# Design review of a minibinder against a bacterial TlpA family reductase

The target was a bacterial TlpA family protein disulfide reductase.

Target sequence: MKKYINIILVITQISCSSYDFNVDTVTADQLFKNIRKNNSSEYILINVWSTWCLPCVEEFPYIVNLENQYDSKDLDVVFLSTDWDENSLEVKQFLKEQNVVGQHYRKKEGDDENFINAISQSWSGVLPFTGIYDKNLNLKAYWEGKRDENFFKFKIDSLLIKKG

Starting binder sequence: ERRRRLLEAYKRKKERYRKYRERYGKRLSKEKIEFLEDSLRLAGEALLNGDDKKFKKYTFFITASID

All structures and effects on binding were computational predictions, not measurements.

## Arg27 to Lys

Mutating binder Arg27 to Lys sharply decreased predicted affinity relative to the starting design, which remained the incumbent. From the loop after helix 1, Arg27 had rested against target Leu54 and formed a salt bridge with target Glu58. The candidate could not be placed on the target with confidence. Since lysine kept the charge, arginine's longer reach or broad guanidinium group may have been what mattered.

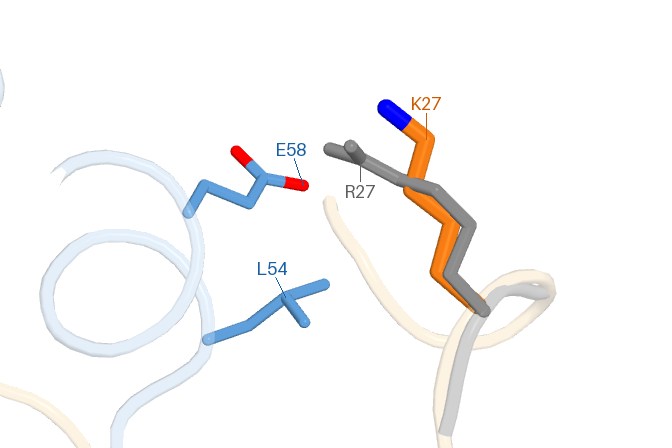
Arg27 to Lys is overlaid on the incumbent's pose, with the old side chain in gray, the new one in orange, and target Leu54 and Glu58 in blue. Here and below, any dashes link polar atoms that lie close in one sampled model; the text follows the consensus of the predictions, so the two can differ.

## Lys32 to Thr, Thr63 to Asn and Ala64 to Pro

Together, binder mutations Lys32 to Thr, Thr63 to Asn and Ala64 to Pro were predicted to be roughly neutral, and the incumbent stayed. In helix 2, position 32 exchanged a salt bridge with target Glu90 for packing against target Trp52. In the C-terminal loop, Thr63 had only grazed the target, whereas Asn63 made backbone-to-backbone hydrogen bonds with target Gly125 and Leu127. Pro64 kept alanine's contacts with target Trp52 and Cys53 but lost Pro55. Gains and losses may have cancelled.

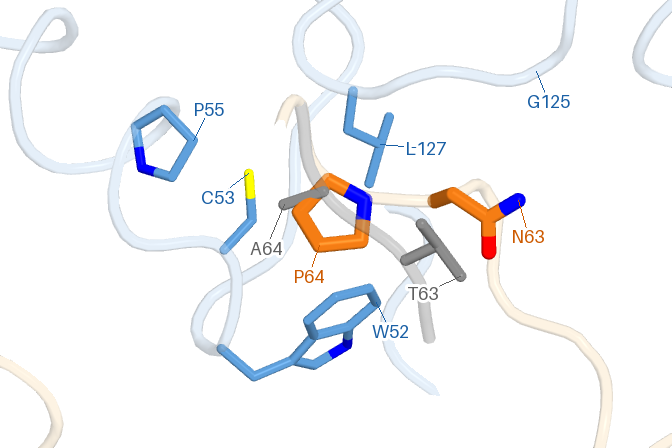
Ala64 to Pro and Thr63 to Asn are shown with target Trp52, Cys53, Pro55, Gly125 and Leu127.

## Phe60 to Ser

Changing binder Phe60 to Ser was expected to hurt badly and was not adopted. This loop phenylalanine had lain against target Lys107, Asp112 and Ile116, and no reliable bound arrangement emerged without it. In the starting sequence, a small polar side chain probably left that patch uncovered.

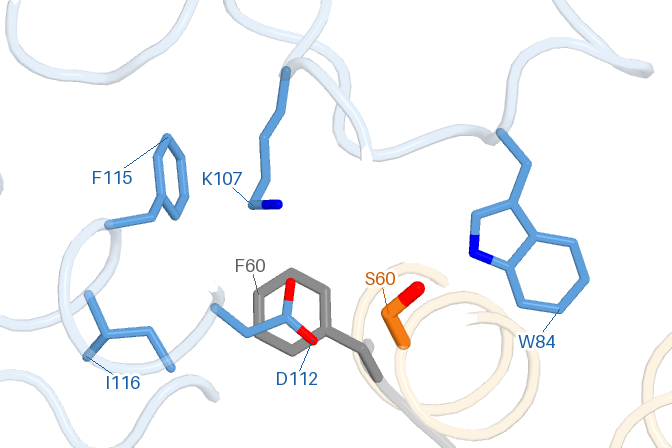
Phe60 to Ser is overlaid on the incumbent's pose near target Trp84, Lys107, Asp112, Phe115 and Ile116.

## Lys32 to Thr

With Lys32 to Thr alone, the binder greatly underperformed the incumbent in silico and was set aside. Short, neutral threonine could not replace the salt bridge from helix 2 to target Glu90, and the binding mode became uncertain. The same mutation had been tolerated alongside Asn63 and Pro64, suggesting that this loop pair had offset a substantial cost.

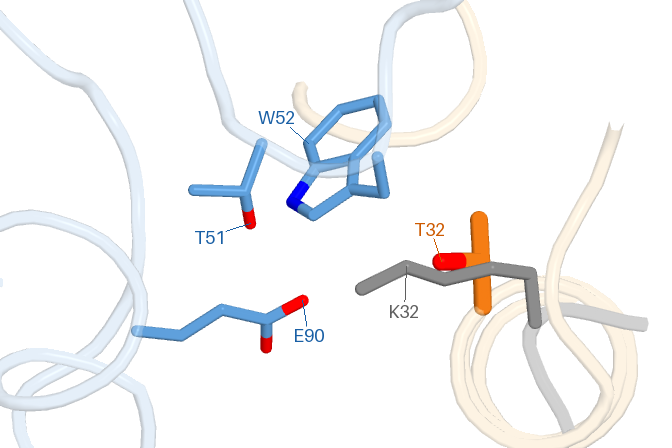
Lys32 to Thr is shown with target Thr51, Trp52 and Glu90.

## Tyr24 to Ala

Binder Tyr24 to Ala was predicted to destabilize the complex severely, so the tyrosine stayed. Its ring had extended from helix 1 over target Leu54 and Pro55. The candidate had no dependable pose, plausibly because a methyl group was too small to cover that nonpolar surface.

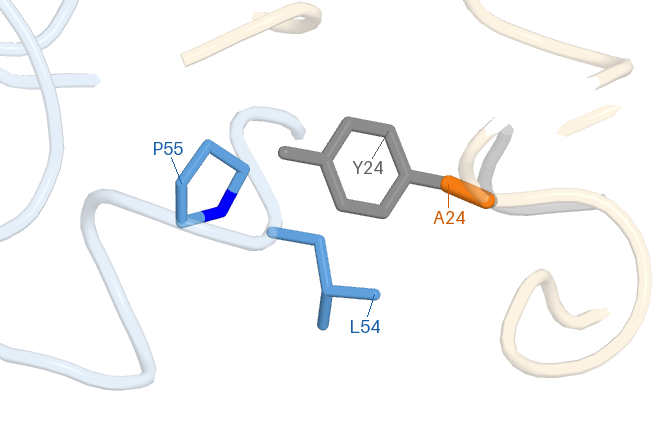
Tyr24 to Ala is overlaid on the incumbent's pose beside target Leu54 and Pro55.

## Ser65 to Val

Mutating binder Ser65 to Val was predicted to be strongly deleterious, leaving the incumbent unchanged. In the C-terminal loop, Ser65 had hydrogen bonded to target Leu127, backbone to backbone. Valine could in principle do the same, so that contact did not explain why the candidate's placement became unreliable. Its branched side chain may have crowded the site or shifted the loop.

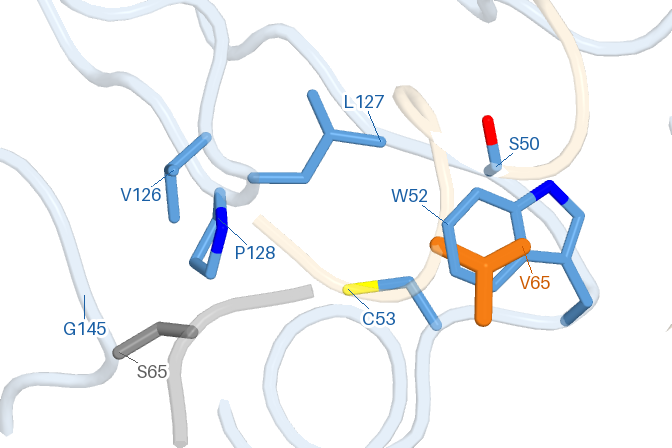
Ser65 to Val is overlaid on the incumbent's pose among target Trp52, Cys53, Val126, Leu127 and Pro128.

## Tyr20 to Phe, Phe35 to Gln and Phe60 to Ile

The candidate combining Tyr20 to Phe, Phe35 to Gln and Phe60 to Ile showed a large decrease in predicted affinity and was dropped. Binder Tyr20 in helix 1 had hydrogen bonded to the backbone of target Trp52 and Leu54, presumably through the hydroxyl that phenylalanine lacks. Binder Phe35 in helix 2 had packed against target Trp52, Trp84 and Asn87, while binder Phe60 had covered the patch around target Ile116. Each mutation removed potentially useful chemistry, but their effects could not be separated, and no trustworthy pose remained.

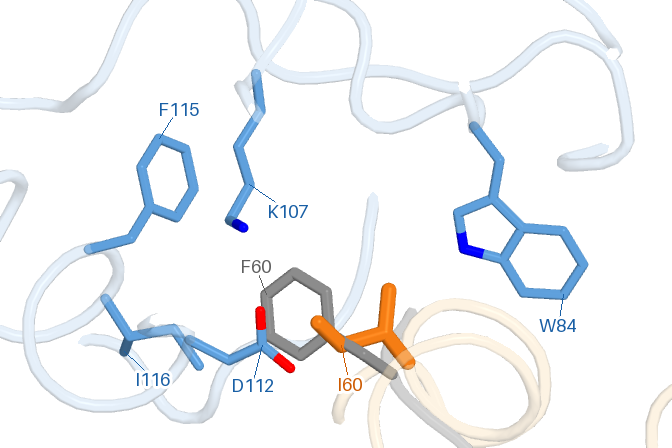
Phe60 to Ile is overlaid on the incumbent's pose near target Trp84, Lys107, Asp112, Phe115 and Ile116.

## Phe61 to Tyr

Binder Phe61 to Tyr was expected to hurt considerably and was not kept. The loop phenylalanine had nestled against target Thr82 and Lys107, and adding a hydroxyl left the complex poorly defined. The site may have lacked either room or a hydrogen bond partner for the polar tip.

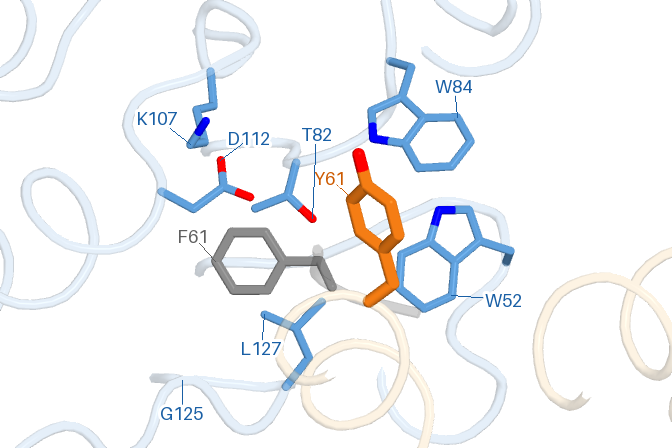
Phe61 to Tyr is shown with target Trp52, Thr82, Trp84, Lys107, Asp112 and Leu127.

## Arg27 to Ile, Lys57 to Tyr and Ala64 to Ile

A candidate carrying Arg27 to Ile, Lys57 to Tyr and Ala64 to Ile underperformed in silico by a wide margin, and the incumbent stood. Binder Lys57 in helix 3 had made a backbone hydrogen bond to target Trp84 and salt bridges with target Glu86 and Glu109. The mutations removed its charge and the one facing target Glu58, while adding bulk beside target Trp52 and Cys53. Any of these changes could have explained the absence of a convincing pose.

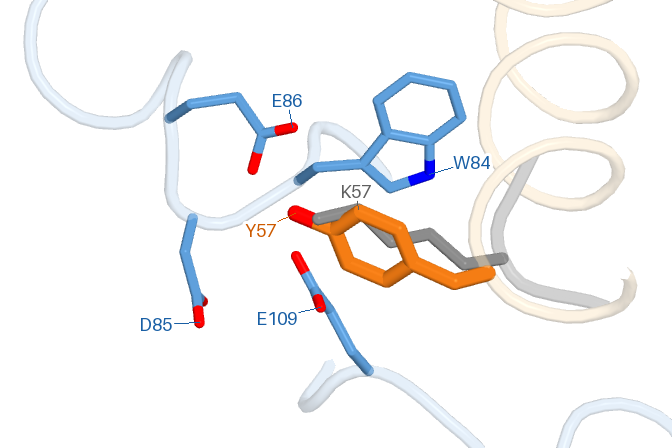
Lys57 to Tyr is overlaid on the incumbent's pose near target Trp84, Asp85, Glu86 and Glu109.

## Leu42 to Lys, Thr63 to Asn and Ala64 to Pro

A candidate carrying Leu42 to Lys, Thr63 to Asn and Ala64 to Pro outperformed the incumbent in silico and replaced it, so all three mutations were carried forward. Binder Asn63 packed against target Val126 and made a backbone-to-backbone hydrogen bond with target Leu127. Binder Pro64 rested on target Trp52 and Cys53, while binder Ser39 lost its packing against target Trp84.

Position 42 in helix 2 had no consistent target contact before or after. The closer engagement of the loop, this time with binder Lys32 intact, was a plausible explanation, although no single mutation could be credited and an indirect effect of Lys42 remained possible.

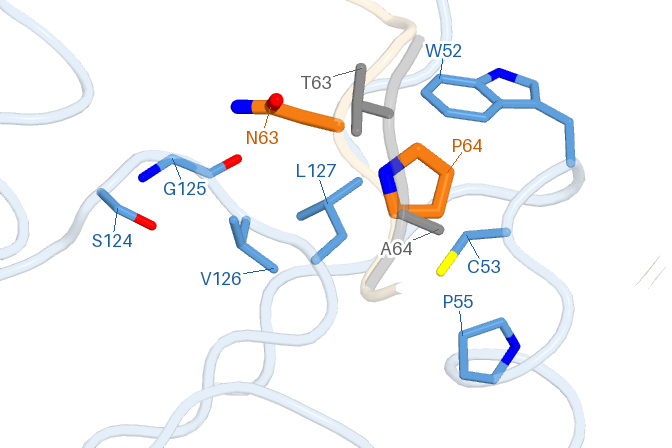
Ala64 to Pro and Thr63 to Asn are shown with target Trp52, Cys53, Pro55, Val126 and Leu127.

## Lys57 to Leu

Mutating binder Lys57 to Leu steeply decreased predicted affinity against the new incumbent, which was retained. The lysine had leaned on target Trp84 and paired with target Glu86 and Glu109. Leucine offered nonpolar surface for the tryptophan but nothing for the carboxylates, and the candidate found no well-defined position. As with the earlier tyrosine here, loss of the positive charge was a likely cost.

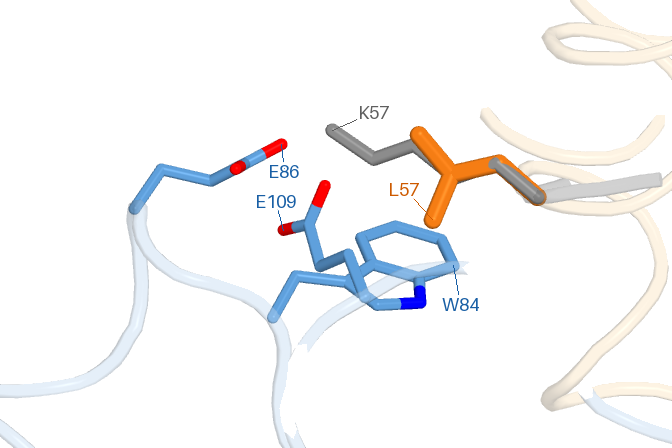
Lys57 to Leu is overlaid on the incumbent's pose beside target Trp84, Glu86 and Glu109.

## Tyr58 to Gly, Phe61 to Leu and Asn63 to Asp

Binder mutations Tyr58 to Gly, Phe61 to Leu and Asn63 to Asp were jointly predicted to be highly deleterious and were discarded. Glycine removed a ring that had lain against target Trp84 and may also have loosened helix 3. Binder Phe61 had only brushed target Trp52 in this incumbent, so its contacts explained little. Aspartate introduced a charge where Asn63 had met target Val126 and Leu127. The bound geometry was uncertain, and the individual costs were unresolved.

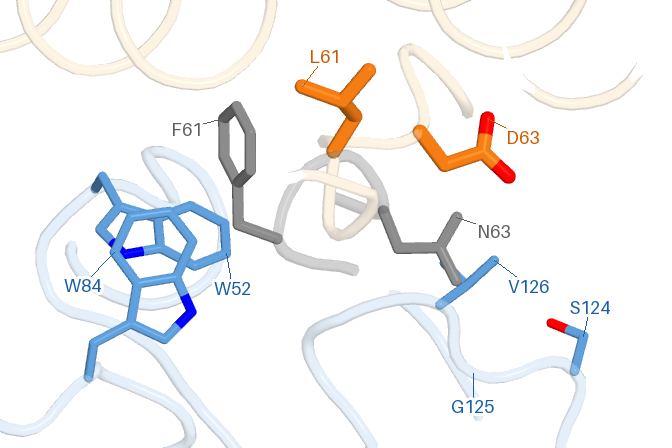
Phe61 to Leu and Asn63 to Asp are overlaid on the incumbent's pose near target Trp52, Trp84, Ser124, Gly125 and Val126.

## Pro64 to Tyr

Changing binder Pro64 to Tyr was predicted to destabilize the complex greatly, so proline was kept. Its compact ring had fitted against target Trp52 and Cys53, whereas the candidate could not be positioned reliably. Because both alanine and proline had been accommodated here, excess bulk seemed a likelier cause than lost backbone rigidity alone.

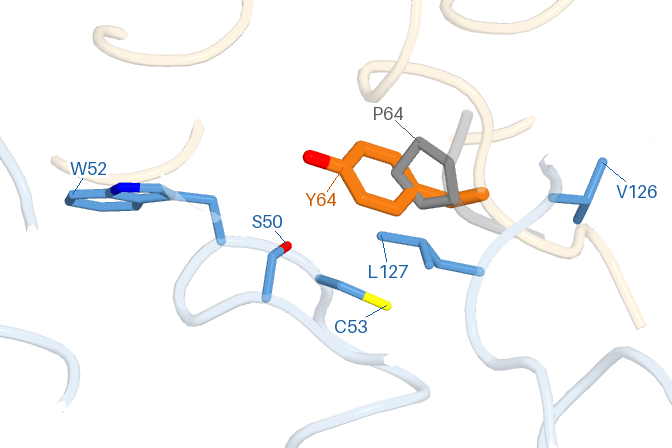
Pro64 to Tyr is shown with target Ser50, Trp52, Cys53, Val126 and Leu127.

## Phe60 to Ser alongside Lys42, Asn63 and Pro64

Binder Phe60 to Ser, now made in the updated sequence, greatly increased predicted affinity, and this candidate became the incumbent. Phe60 had packed against target Asp112 and Ile116. Ser60 instead hydrogen bonded to target Asp112 and made a backbone hydrogen bond to target Trp84. Its binder neighbors also gained packing, Phe61 against target Trp123 and Leu127, and Ile62 against target Trp84.

Removing one ring apparently let the next settle into the hydrophobic patch. The same mutation had been predicted to be strongly deleterious in the starting design, so its benefit depended on the intervening changes, perhaps because Asn63 and Pro64 supported the rearranged loop.

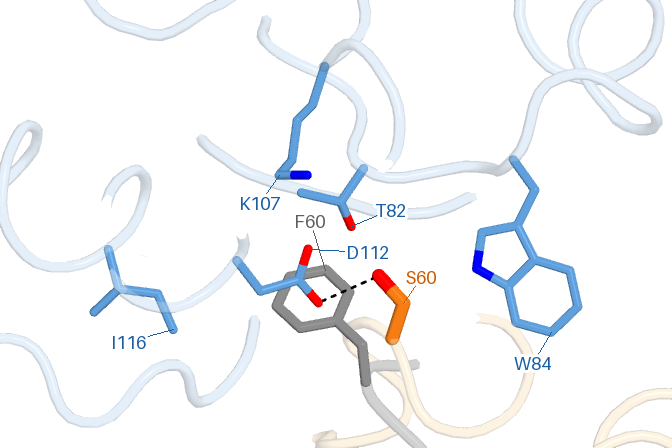
Phe60 to Ser is shown with target Thr82, Trp84, Lys107, Asp112 and Ile116.

## Ile62 to Leu

Binder Ile62 to Leu left predicted affinity essentially unchanged and was not carried forward. Both side chains packed from the loop against target Trp52 and Trp84, and binder Asn63 gained packing against target Gly125 without evident benefit. The tryptophans appeared to accept either shape of medium-sized aliphatic residue.

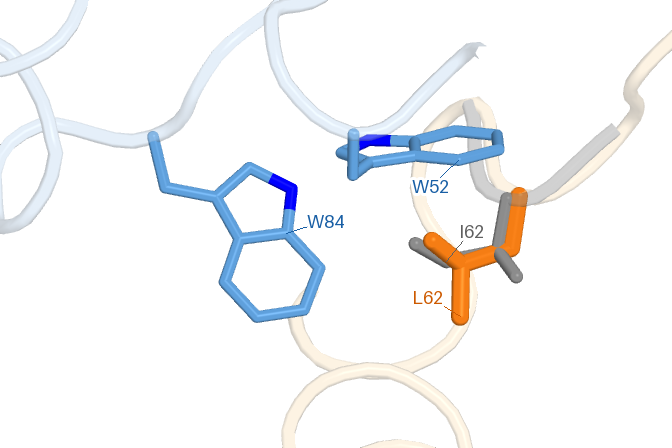
Ile62 to Leu is shown with target Trp52 and Trp84.

## Tyr24 to Trp, Ser39 to Leu and Pro64 to Phe

Combining binder mutations Tyr24 to Trp, Ser39 to Leu and Pro64 to Phe was expected to hurt severely, and the incumbent was retained. Tyr24 had covered target Leu54 and Pro55. Binder Ser39 in helix 2 had only skimmed target Trp84, and binder Pro64 had by then made just light contact with target Cys53, Val126 and Leu127. All three side chains grew, and no credible pose emerged. Crowding at position 64 would have matched the tyrosine result, but the other mutations could also have contributed.

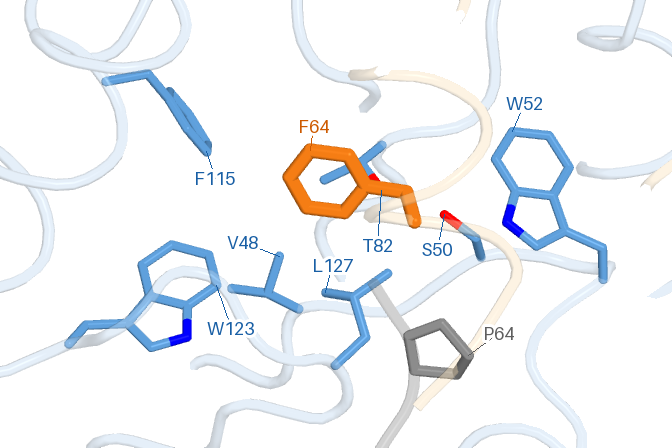
Pro64 to Phe is overlaid on the incumbent's pose among target Val48, Ser50, Trp52, Thr82, Phe115, Trp123 and Leu127.

## The resulting design

The best design carried Leu42 to Lys, Phe60 to Ser, Thr63 to Asn and Ala64 to Pro. It far outperformed the starting binder in silico, and its interface was predicted with confidence.

Final binder sequence: ERRRRLLEAYKRKKERYRKYRERYGKRLSKEKIEFLEDSLRKAGEALLNGDDKKFKKYTSFINPSID

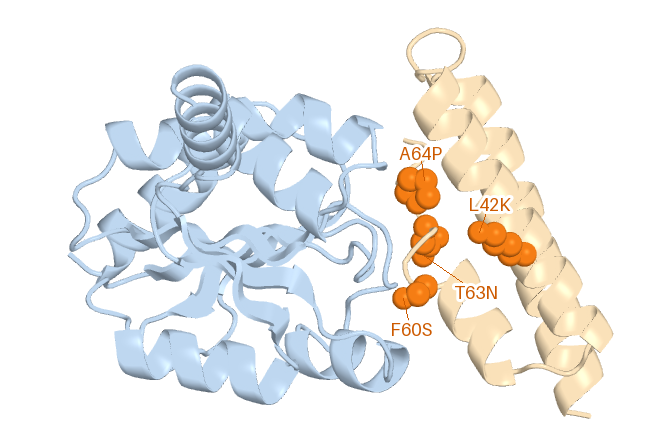
The whole final complex is shown with the target in pale blue, the binder in pale orange, and the side chains that differ from the start as orange spheres.

## What this target wants from a binder

The predictions favored nonpolar cover for target Trp52 and Trp84, supplied by binder Phe35, Leu36, Tyr58 and either isoleucine or leucine at 62. Nearby, binder Tyr24 provided a ring over target Leu54 and Pro55, and binder Tyr20 hydrogen bonded to the target backbone. They also favored positive partners for the target's glutamates: binder Arg27 for Glu58, binder Lys32 for Glu90, and binder Lys57 for Glu86 and Glu109. Support for binder positions 20, 35, 36 and 58 was less direct, since none was mutated alone.

In the binder's C-terminal loop, the preferred arrangement set Phe61 against target Thr82, Lys107, Asp112, Phe115, Ile116, Trp123 and Leu127. Binder Asn63 and Ser65 bonded to the backbone of target Leu127, with a compact residue between them. Serine at binder position 60 was favored only once Lys42, Asn63 and Pro64 were present, so those four residues were best treated as a set.

The predictions argued against neutralizing binder Lys32 or Lys57, substituting lysine for Arg27, trimming Tyr24 to alanine, adding a hydroxyl to Phe61, or placing a large aromatic residue at 64 or valine at 65.